# Tuning a nanobody against a Bacillaceae glycosyl transferase

The target is a group 2 family glycosyl transferase from Bacillaceae, or possibly one domain of it. The site combines a helical face with a neighbouring strand, both rich in aromatic and other hydrophobic side chains.

Target sequence: MKTRIERTEEVVDQLPLVSVLIPTYNRPRFFEEALCSVLEQTYPNIEIIVGDDSTNDETEKVLQKYLCDHSNIIYIKNSSTLGQFENALMLFHEANGEYINFFNG

Starting nanobody: QVQLQESGGGLVQPGGSLRLSCAASGDISSAALLGWYRQSPGKQRELVATITGDGKAFHVYSVKGRFTISRENAKNAWYLQMNSLKPEDTGVYYCHAAFNEENESWGQGTQVTVSS

Here is the predicted structure of the unmutated complex.
């Protein structure tokens, strides 16, 4: 076989999906700063999962500005406040990435 | 609350390997999270890897392909296999267990130093 594709290409690194997990609770300004920081990243293969434990819709309102241009944002509004521990655990369960990063909002 | 003790830290050359162990004083089978954190000089403690109660393991991107968390409920223990170590992995490594919001434990930490 003269044209054996060098099978070292089978060890080709793929860009793994990274799940960026953003828990937030009643802090829409800090949430927006965290989100903008993540959106400035140049790594192309990310999903952003927002766990909104807030008691109002202010975080959702802030997020609306970004949804049109960023299809990789997954927004989860908890129907009742779960608390910091349970919100984080929910985000771990929702993550689809091979790897994670945690950004508190 | 269970008490946790890390072991397996030490001094290693870049590219080397270490295996950290966390021994718990009691049953860990019902833990919601088992994890490893590290604190590098001048930085805050950060998550490295965790296993959720349903057995899913998660690793932060910075240790991609190099670190692997595992658990052994029968021994009330979990581990961090660290390969291809880099100087930036230097720090104090802490094991962590959480059963709920009000029931969590930390080890005292084990030093990992990666230096030529």
């Amino acid at each position: 076989m003269k044209t054996r594709i060098e099978r070292t290409e089978e060890v080709v690194d793929q860009l793994p999906l990274v799940s960026v997990l953003i828990p937030t609770y009643n802090r829409p300004r800090f949430f927006e700063e965290a989100l903008c920081s993540v959106l400035e990243q140049t790594y192309p293969n990310i999903e952003i999962i927002v766990g909104d434990d807030s008691t109002n819709d202010e975080t959702e309102k802030v997020l609306q500005k970004y949804l049109c241009d960023h299809s990789n944002i997954i927004y989860i509004k908890n129907s009742s406040t779960l608390g910091q521990f349970e919100n984080a655990l929910m985000l771990f369960h929702e993550a689809n990435g091979e790897y994670i990063n945690f950004f508190n909002g | 609350q269970v008490q946790l003790q890390e072991s397996g830290g030490g001094l290693v050359q870049p590219g080397g390997s270490l295996r950290l162990s966390c021994a718990a004083s009691g049953d860990i089978s019902s833990a919601a999270l088992l994890g490893w954190y590290r604190q590098s000089p001048g930085k805050q403690r950060e998550l490295v890897a965790t296993i959720t109660g349903d057995g899913k393991a998660f690793h932060v991107y910075s240790v991609k392909g190099r670190f692997t968390i595992s658990r052994e409920n029968a021994k009330n223990a979990w581990y961090l296999q660290m390969n291809s170590l880099k100087p930036e992995d230097t720090g104090v490594y802490y094991c962590h267990a959480a059963f709920n919001e009000e029931n969590e434990s930390w080890g005292q930490g084990t030093q990992v130093t990666v230096s030529s």

Residues are numbered sequentially along each chain, not by an antibody scheme. At the start, the nanobody's CDR3 lies against the target's Phe85, while CDR1, CDR2 and framework residue Leu47 gather around Phe92. The binder's His59 and Tyr61 form backbone hydrogen bonds with the target's strand at Ile100.

All structures and effects on binding here are computed, not measured. Each step makes one or two swaps in the parent, meaning the best design so far, and is compared with it.

## 1. What does L33I+T52A do?

The binder's Leu33, in CDR1, rests on the target's Leu89 and Phe92. Thr52, in CDR2, also meets Phe92.

Prediction: The variant is far less likely to bind, by the model, and the parent stays. No reliable pose emerges. Branching closer to the backbone at 33 or trimming 52 may loosen the fit around Phe92, but the pair cannot be separated.

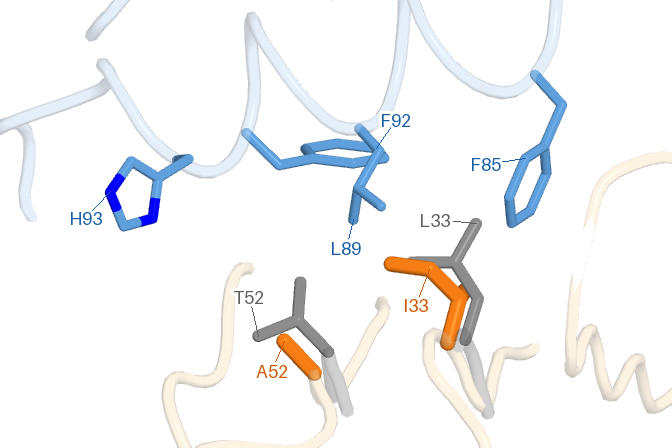
L33I+T52A near the target's Phe85, Leu89, Phe92 and His93, with old side chains gray, new ones orange and target residues blue. The close-ups each come from a single predicted structure, whose polar contacts are dashed; some don't hold up in repeat predictions, and the text doesn't count them.

## 2. How does F58K+N100E fare?

Phe58, in CDR2, sits against the target's Phe92, Ala95 and Ile100. The binder's Asn100, in CDR3, only grazes Phe85.

Prediction: This is a much poorer predicted binder, and it is dropped. The model cannot place it with confidence. Putting a charge where a ring covered hydrophobic surface is a plausible cause, though N100E may contribute.

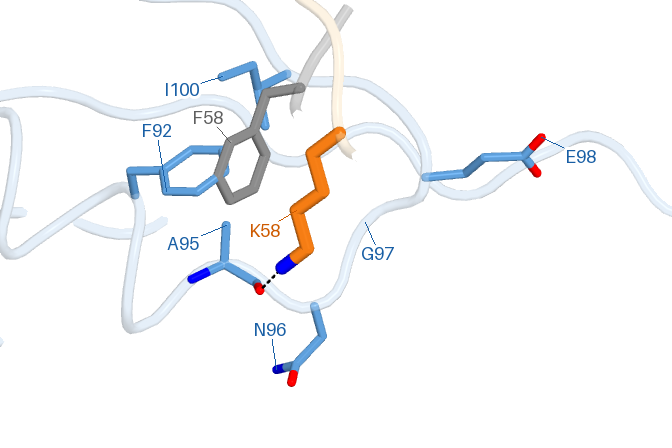
F58K with the target's Phe92, Ala95 and Ile100.

## 3. What comes of F99W+E104Q?

The binder's Phe99 and Glu104 are both in CDR3, and neither has a steady contact with the target.

Prediction: The pair is expected to enhance affinity, and this design becomes the parent. Trp99 and Gln104 each brush the target's Phe85, while Thr52 eases off Phe92. Such light contacts do not explain the gain well; a larger ring or one less charge might help the loop settle.

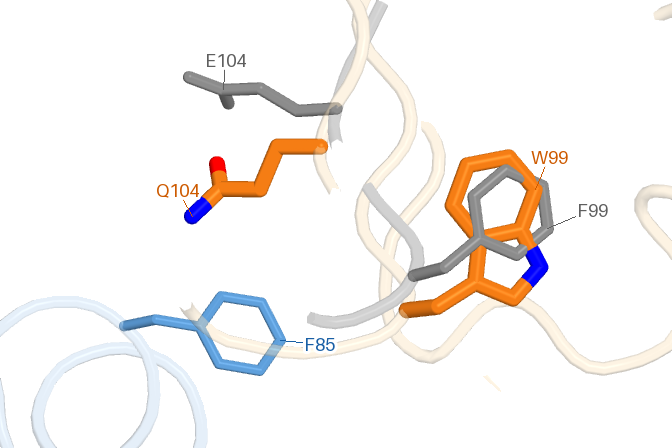
F99W+E104Q beside the target's Phe85.

## 4. What about L33H+N100V?

The binder's Leu33 now reaches the target's Phe85 as well as Leu89 and Phe92. Its Asn100 still skims Phe85.

Prediction: The design is predicted to bind far worse, so neither swap is kept. There is no dependable pose to inspect. A polar histidine ring may suit three hydrophobic neighbours poorly, although valine could also disturb CDR3.

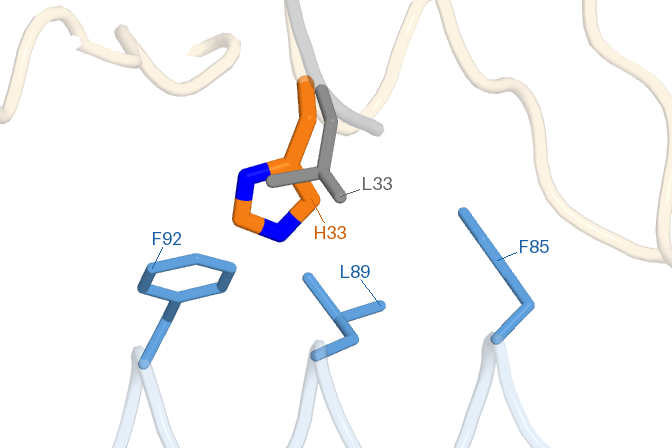
L33H, overlaid on the parent's pose, with the target's Phe85, Leu89 and Phe92.

## 5. How does the model judge N100D+E101L?

In CDR3, Asn100 makes only glancing contact with the target's Phe85. Its neighbour Glu101 lies against Phe85 and hydrogen-bonds to its backbone.

Prediction: These swaps are expected to reduce affinity sharply, and the parent stands. The pose becomes uncertain. Leucine's side chain cannot make glutamate's hydrogen bond, but this step alone does not show which swap matters.

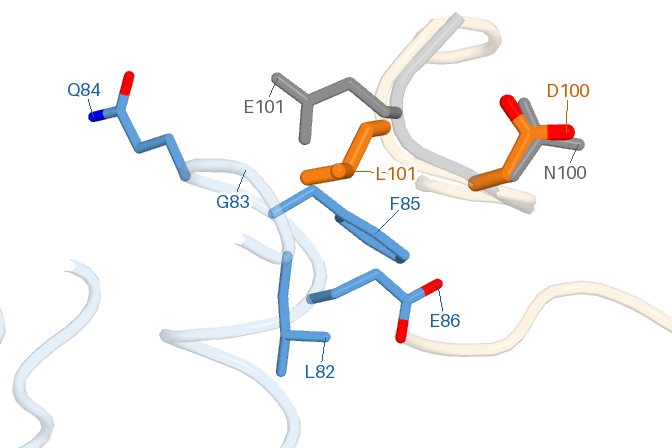
N100D+E101L, overlaid on the parent's pose, beside target residues Leu82 to Glu86.

## 6. Does D54Q+H59K change the picture?

Both positions are in CDR2. Asp54 brushes the target's His93, while His59 rests on Tyr99 and pairs backbone to backbone with Ile100.

Prediction: The variant is a poorer predicted binder and is set aside. Gln54 and Lys59 keep those contacts, and the binder's Val60 reaches Ile100. However, Leu33 leaves the target's Phe85 and Lys64 leaves Tyr99, suggesting a small, unfavourable shift that cannot be assigned to either swap.

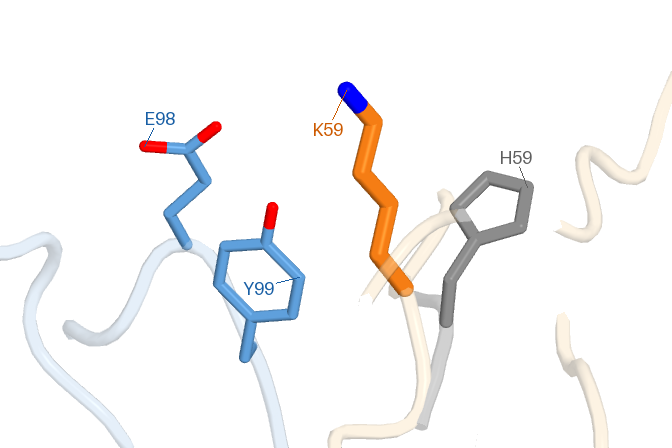
H59K next to the target's Glu98 and Tyr99.

## 7. What does E101L do alone?

This time only Glu101 changes, the CDR3 residue that touches the target's Phe85 and bonds to its backbone.

Prediction: By the model, binding is much less likely, and the parent is retained. Again no credible pose appears, so this swap is enough to account for step 5. Phe85 lies near the start of a helix, where exposed backbone NH groups probably favour a carboxylate over a hydrocarbon.

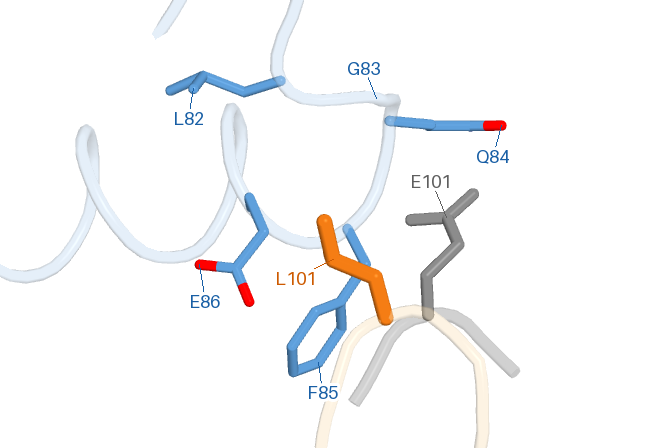
E101L, overlaid on the parent's pose, with target residues Leu82 to Glu86.

## 8. Where does T52L+K56R lead?

In CDR2, Thr52 is only in light contact with the target's Phe92 and His93, and Lys56 with Ala95.

Prediction: The design is predicted to bind better and takes over as the parent. Leu52 settles against Phe92 and His93. Arg56 lies along His93, hydrogen-bonding to both its side chain and its backbone. Leucine's extra reach and arginine's multiple donors could each help, so the credit belongs to the pair.

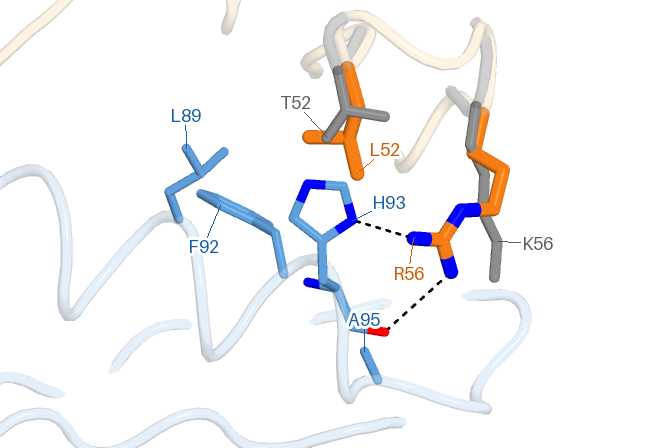
T52L+K56R with the target's Leu89, Phe92, His93 and Ala95.

## 9. What happens with R56N+E101D?

These swaps shorten two hydrogen-bonding residues: Arg56, which holds the target's His93, and Glu101, which holds the Phe85 backbone.

Prediction: Affinity is expected to fall, and the parent is unchanged. Asn56 has no steady contact, Asp101 touches Phe85 without the hydrogen bond, and Leu33 loses Leu89. Both new side chains seem too short to reach their partners, though their shares of the loss are unknown.

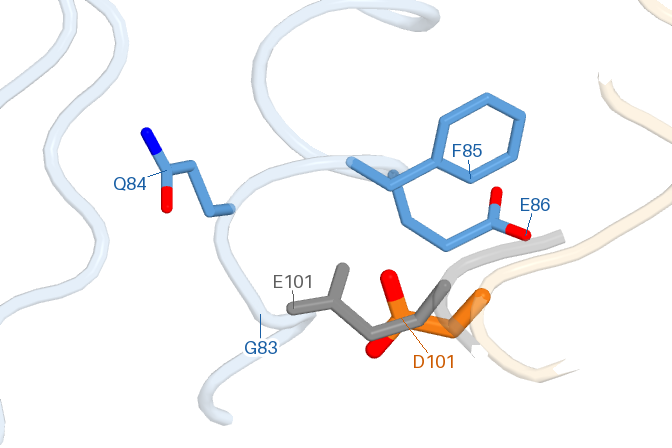
E101D beside the target's Gly83, Gln84, Phe85 and Glu86.

## 10. Does D54S matter?

The binder's Asp54 sits at the edge of the interface, just grazing the target's His93.

Prediction: The variant is predicted to bind about as well as the parent, which stays. Ser54 makes no lasting contact, and Arg56 loses its bond to the His93 backbone. Neither that bond nor the aspartate appears essential on its own.

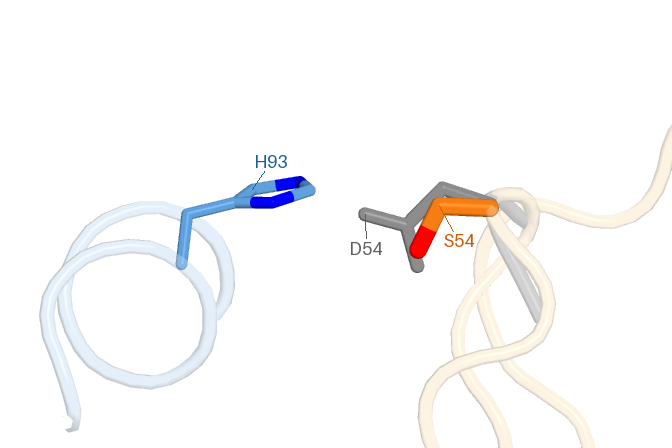
D54S near the target's His93.

## 11. What does F58W bring?

In the current parent, Phe58 of CDR2 covers the target's Ala95 and Ile100.

Prediction: Expected affinity is essentially unchanged, and the swap is not carried forward. Trp58 keeps both contacts and adds Gly97. There seems to be room for a larger ring, but little reward for filling it.

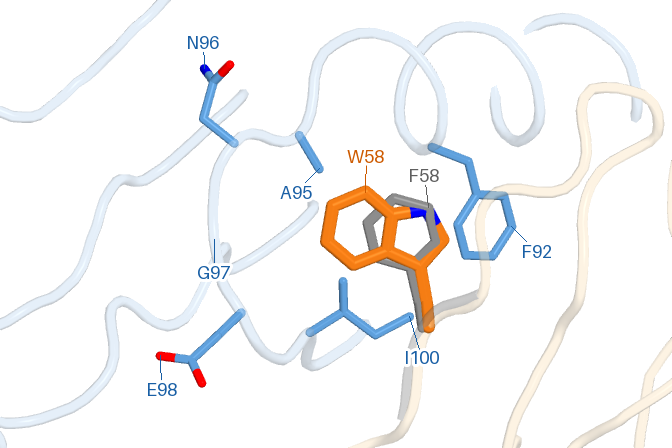
F58W with the target's Phe92, Ala95, Gly97 and Ile100.

## 12. How does L52Y fare?

The binder's Leu52 nestles against the target's Phe92 and His93.

Prediction: Tyrosine makes a far poorer predicted binder, so leucine remains. The model finds no convincing pose. A long, rigid ring probably crowds a space that leucine fits.

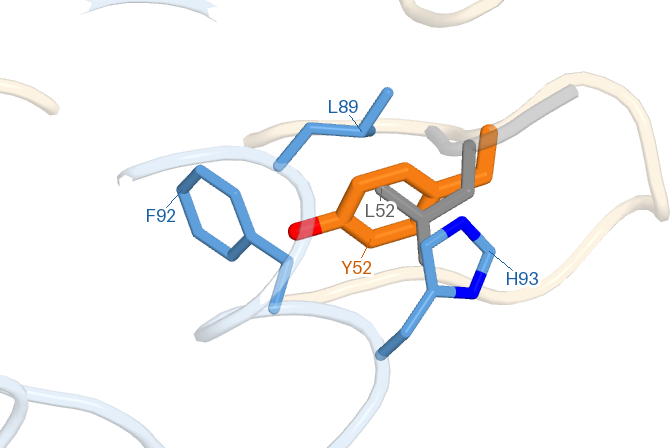
L52Y, overlaid on the parent's pose, with the target's Leu89, Phe92 and His93.

## 13. What is the effect of A98F?

Ala98, in CDR3, puts its methyl group against the target's Phe85.

Prediction: The swap is expected to reduce affinity greatly and is discarded. No pose is well supported. With Phe85 already within a methyl group's reach, a second ring likely has nowhere to go.

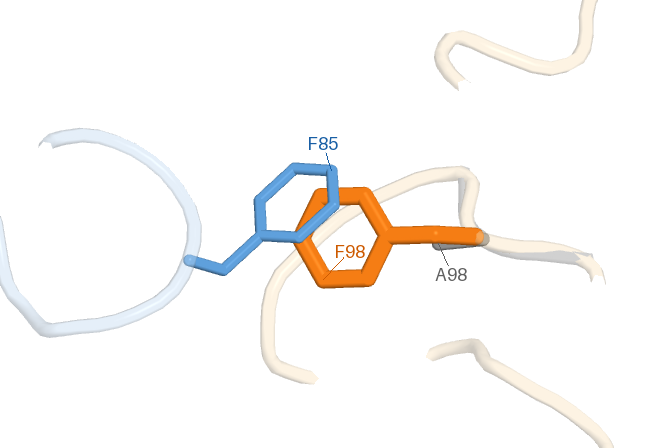
A98F, overlaid on the parent's pose, next to the target's Phe85.

## 14. What about R56S+E101Y?

The binder's Arg56 hydrogen-bonds to the target's His93, and Glu101 to the backbone of Phe85.

Prediction: The variant is predicted to bind much worse, leaving the parent in place. It docks differently, with Ser56 brushing Leu89. Tyr101 meets the target's Tyr25, Asp53, Gly83 and Gln84, and hydrogen-bonds to Asp53, Asn87 and the backbone at Gly83 and Gln84. These new contacts apparently cannot make up for the original arrangement.

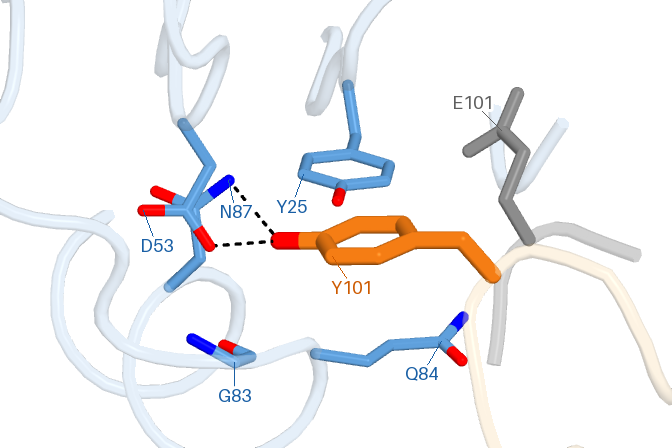
E101Y, with the parent overlaid on the variant's pose, among the target's Tyr25, Asp53, Gly83, Gln84 and Asn87.

## 15. What comes of L33R+R56S?

The binder's Leu33 lies among the target's Phe85, Leu89 and Phe92, while Arg56 engages His93.

Prediction: This design is far less likely to bind, by the model, and is not kept. Its placement is unreliable. Arginine would bring a charge into a hydrophobic patch, and serine probably cannot reach His93; either could be responsible.

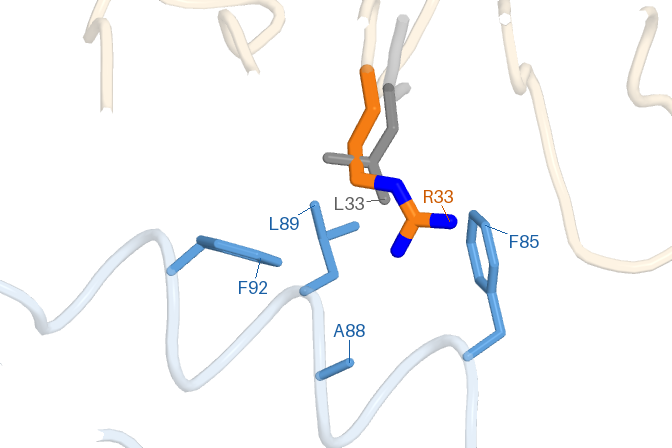
L33R with the target's Phe85, Ala88, Leu89 and Phe92.

## 16. What does A98G do?

This swap removes the methyl group with which the binder's Ala98 touches the target's Phe85.

Prediction: The variant is a better predicted binder and becomes the parent. Gly98 hardly meets Phe85 and Leu33 loses Leu89, but Glu101 gains contact with Gly83 and hydrogen bonds to the backbone of Gln84 and Glu86. Extra room or flexibility may let CDR3 seat its glutamate more closely, consistent with the result for phenylalanine in step 13.

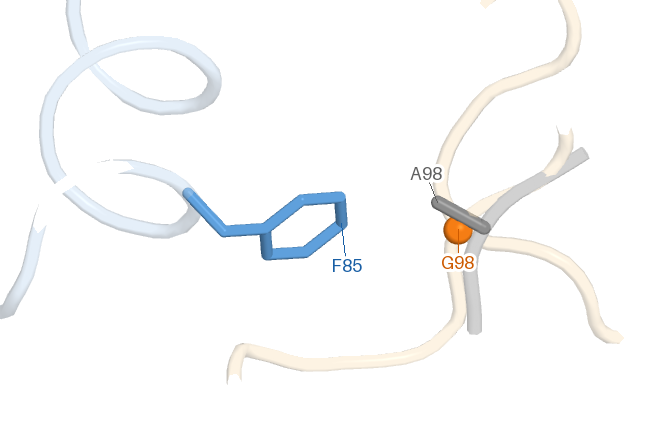
A98G beside the target's Phe85.

## The best design

The best design carries T52L+K56R+A98G+F99W+E104Q. It is predicted to bind far better than the starting nanobody, with a confidently modelled interface.

Final sequence: QVQLQESGGGLVQPGGSLRLSCAASGDISSAALLGWYRQSPGKQRELVATILGDGRAFHVYSVKGRFTISRENAKNAWYLQMNSLKPEDTGVYYCHAGWNEENQSWGQGTQVTVSS

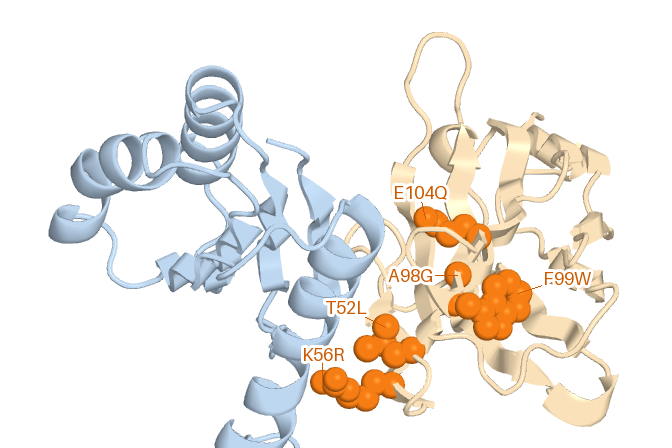
The final complex, with the target pale blue, the binder pale orange and side chains that differ from the start as orange spheres.

## What this target wants from a binder

At the target's Gln84 to Glu86, the predictions favour a glutamate at binder position 101 to accept backbone hydrogen bonds. Leucine there is enough to lose the pose, and designs with aspartate or tyrosine also fare worse, though each has a second swap. Position 98 should be tiny, with glycine preferred and phenylalanine avoided. Trp99 and Gln104 are favoured as a pair.

Around the target's Phe85, Phe92 and His93, the model prefers medium-sized hydrophobic side chains, with leucine at binder positions 33 and 52, supported by Leu47 and Thr50. Tyrosine at 52 should be avoided. Every replacement of Leu33 accompanies a large predicted loss, although none is tested alone. Arg56 supplies a long hydrogen-bond donor for His93, while position 54 tolerates serine.

Toward the target's strand, the predictions support an aromatic residue at binder position 58, either phenylalanine or tryptophan, over Ala95 and Ile100. The best design also keeps the backbone pairing of His59 and Tyr61 with Ile100, along with their contacts, and that of Lys64, on the target's Tyr99.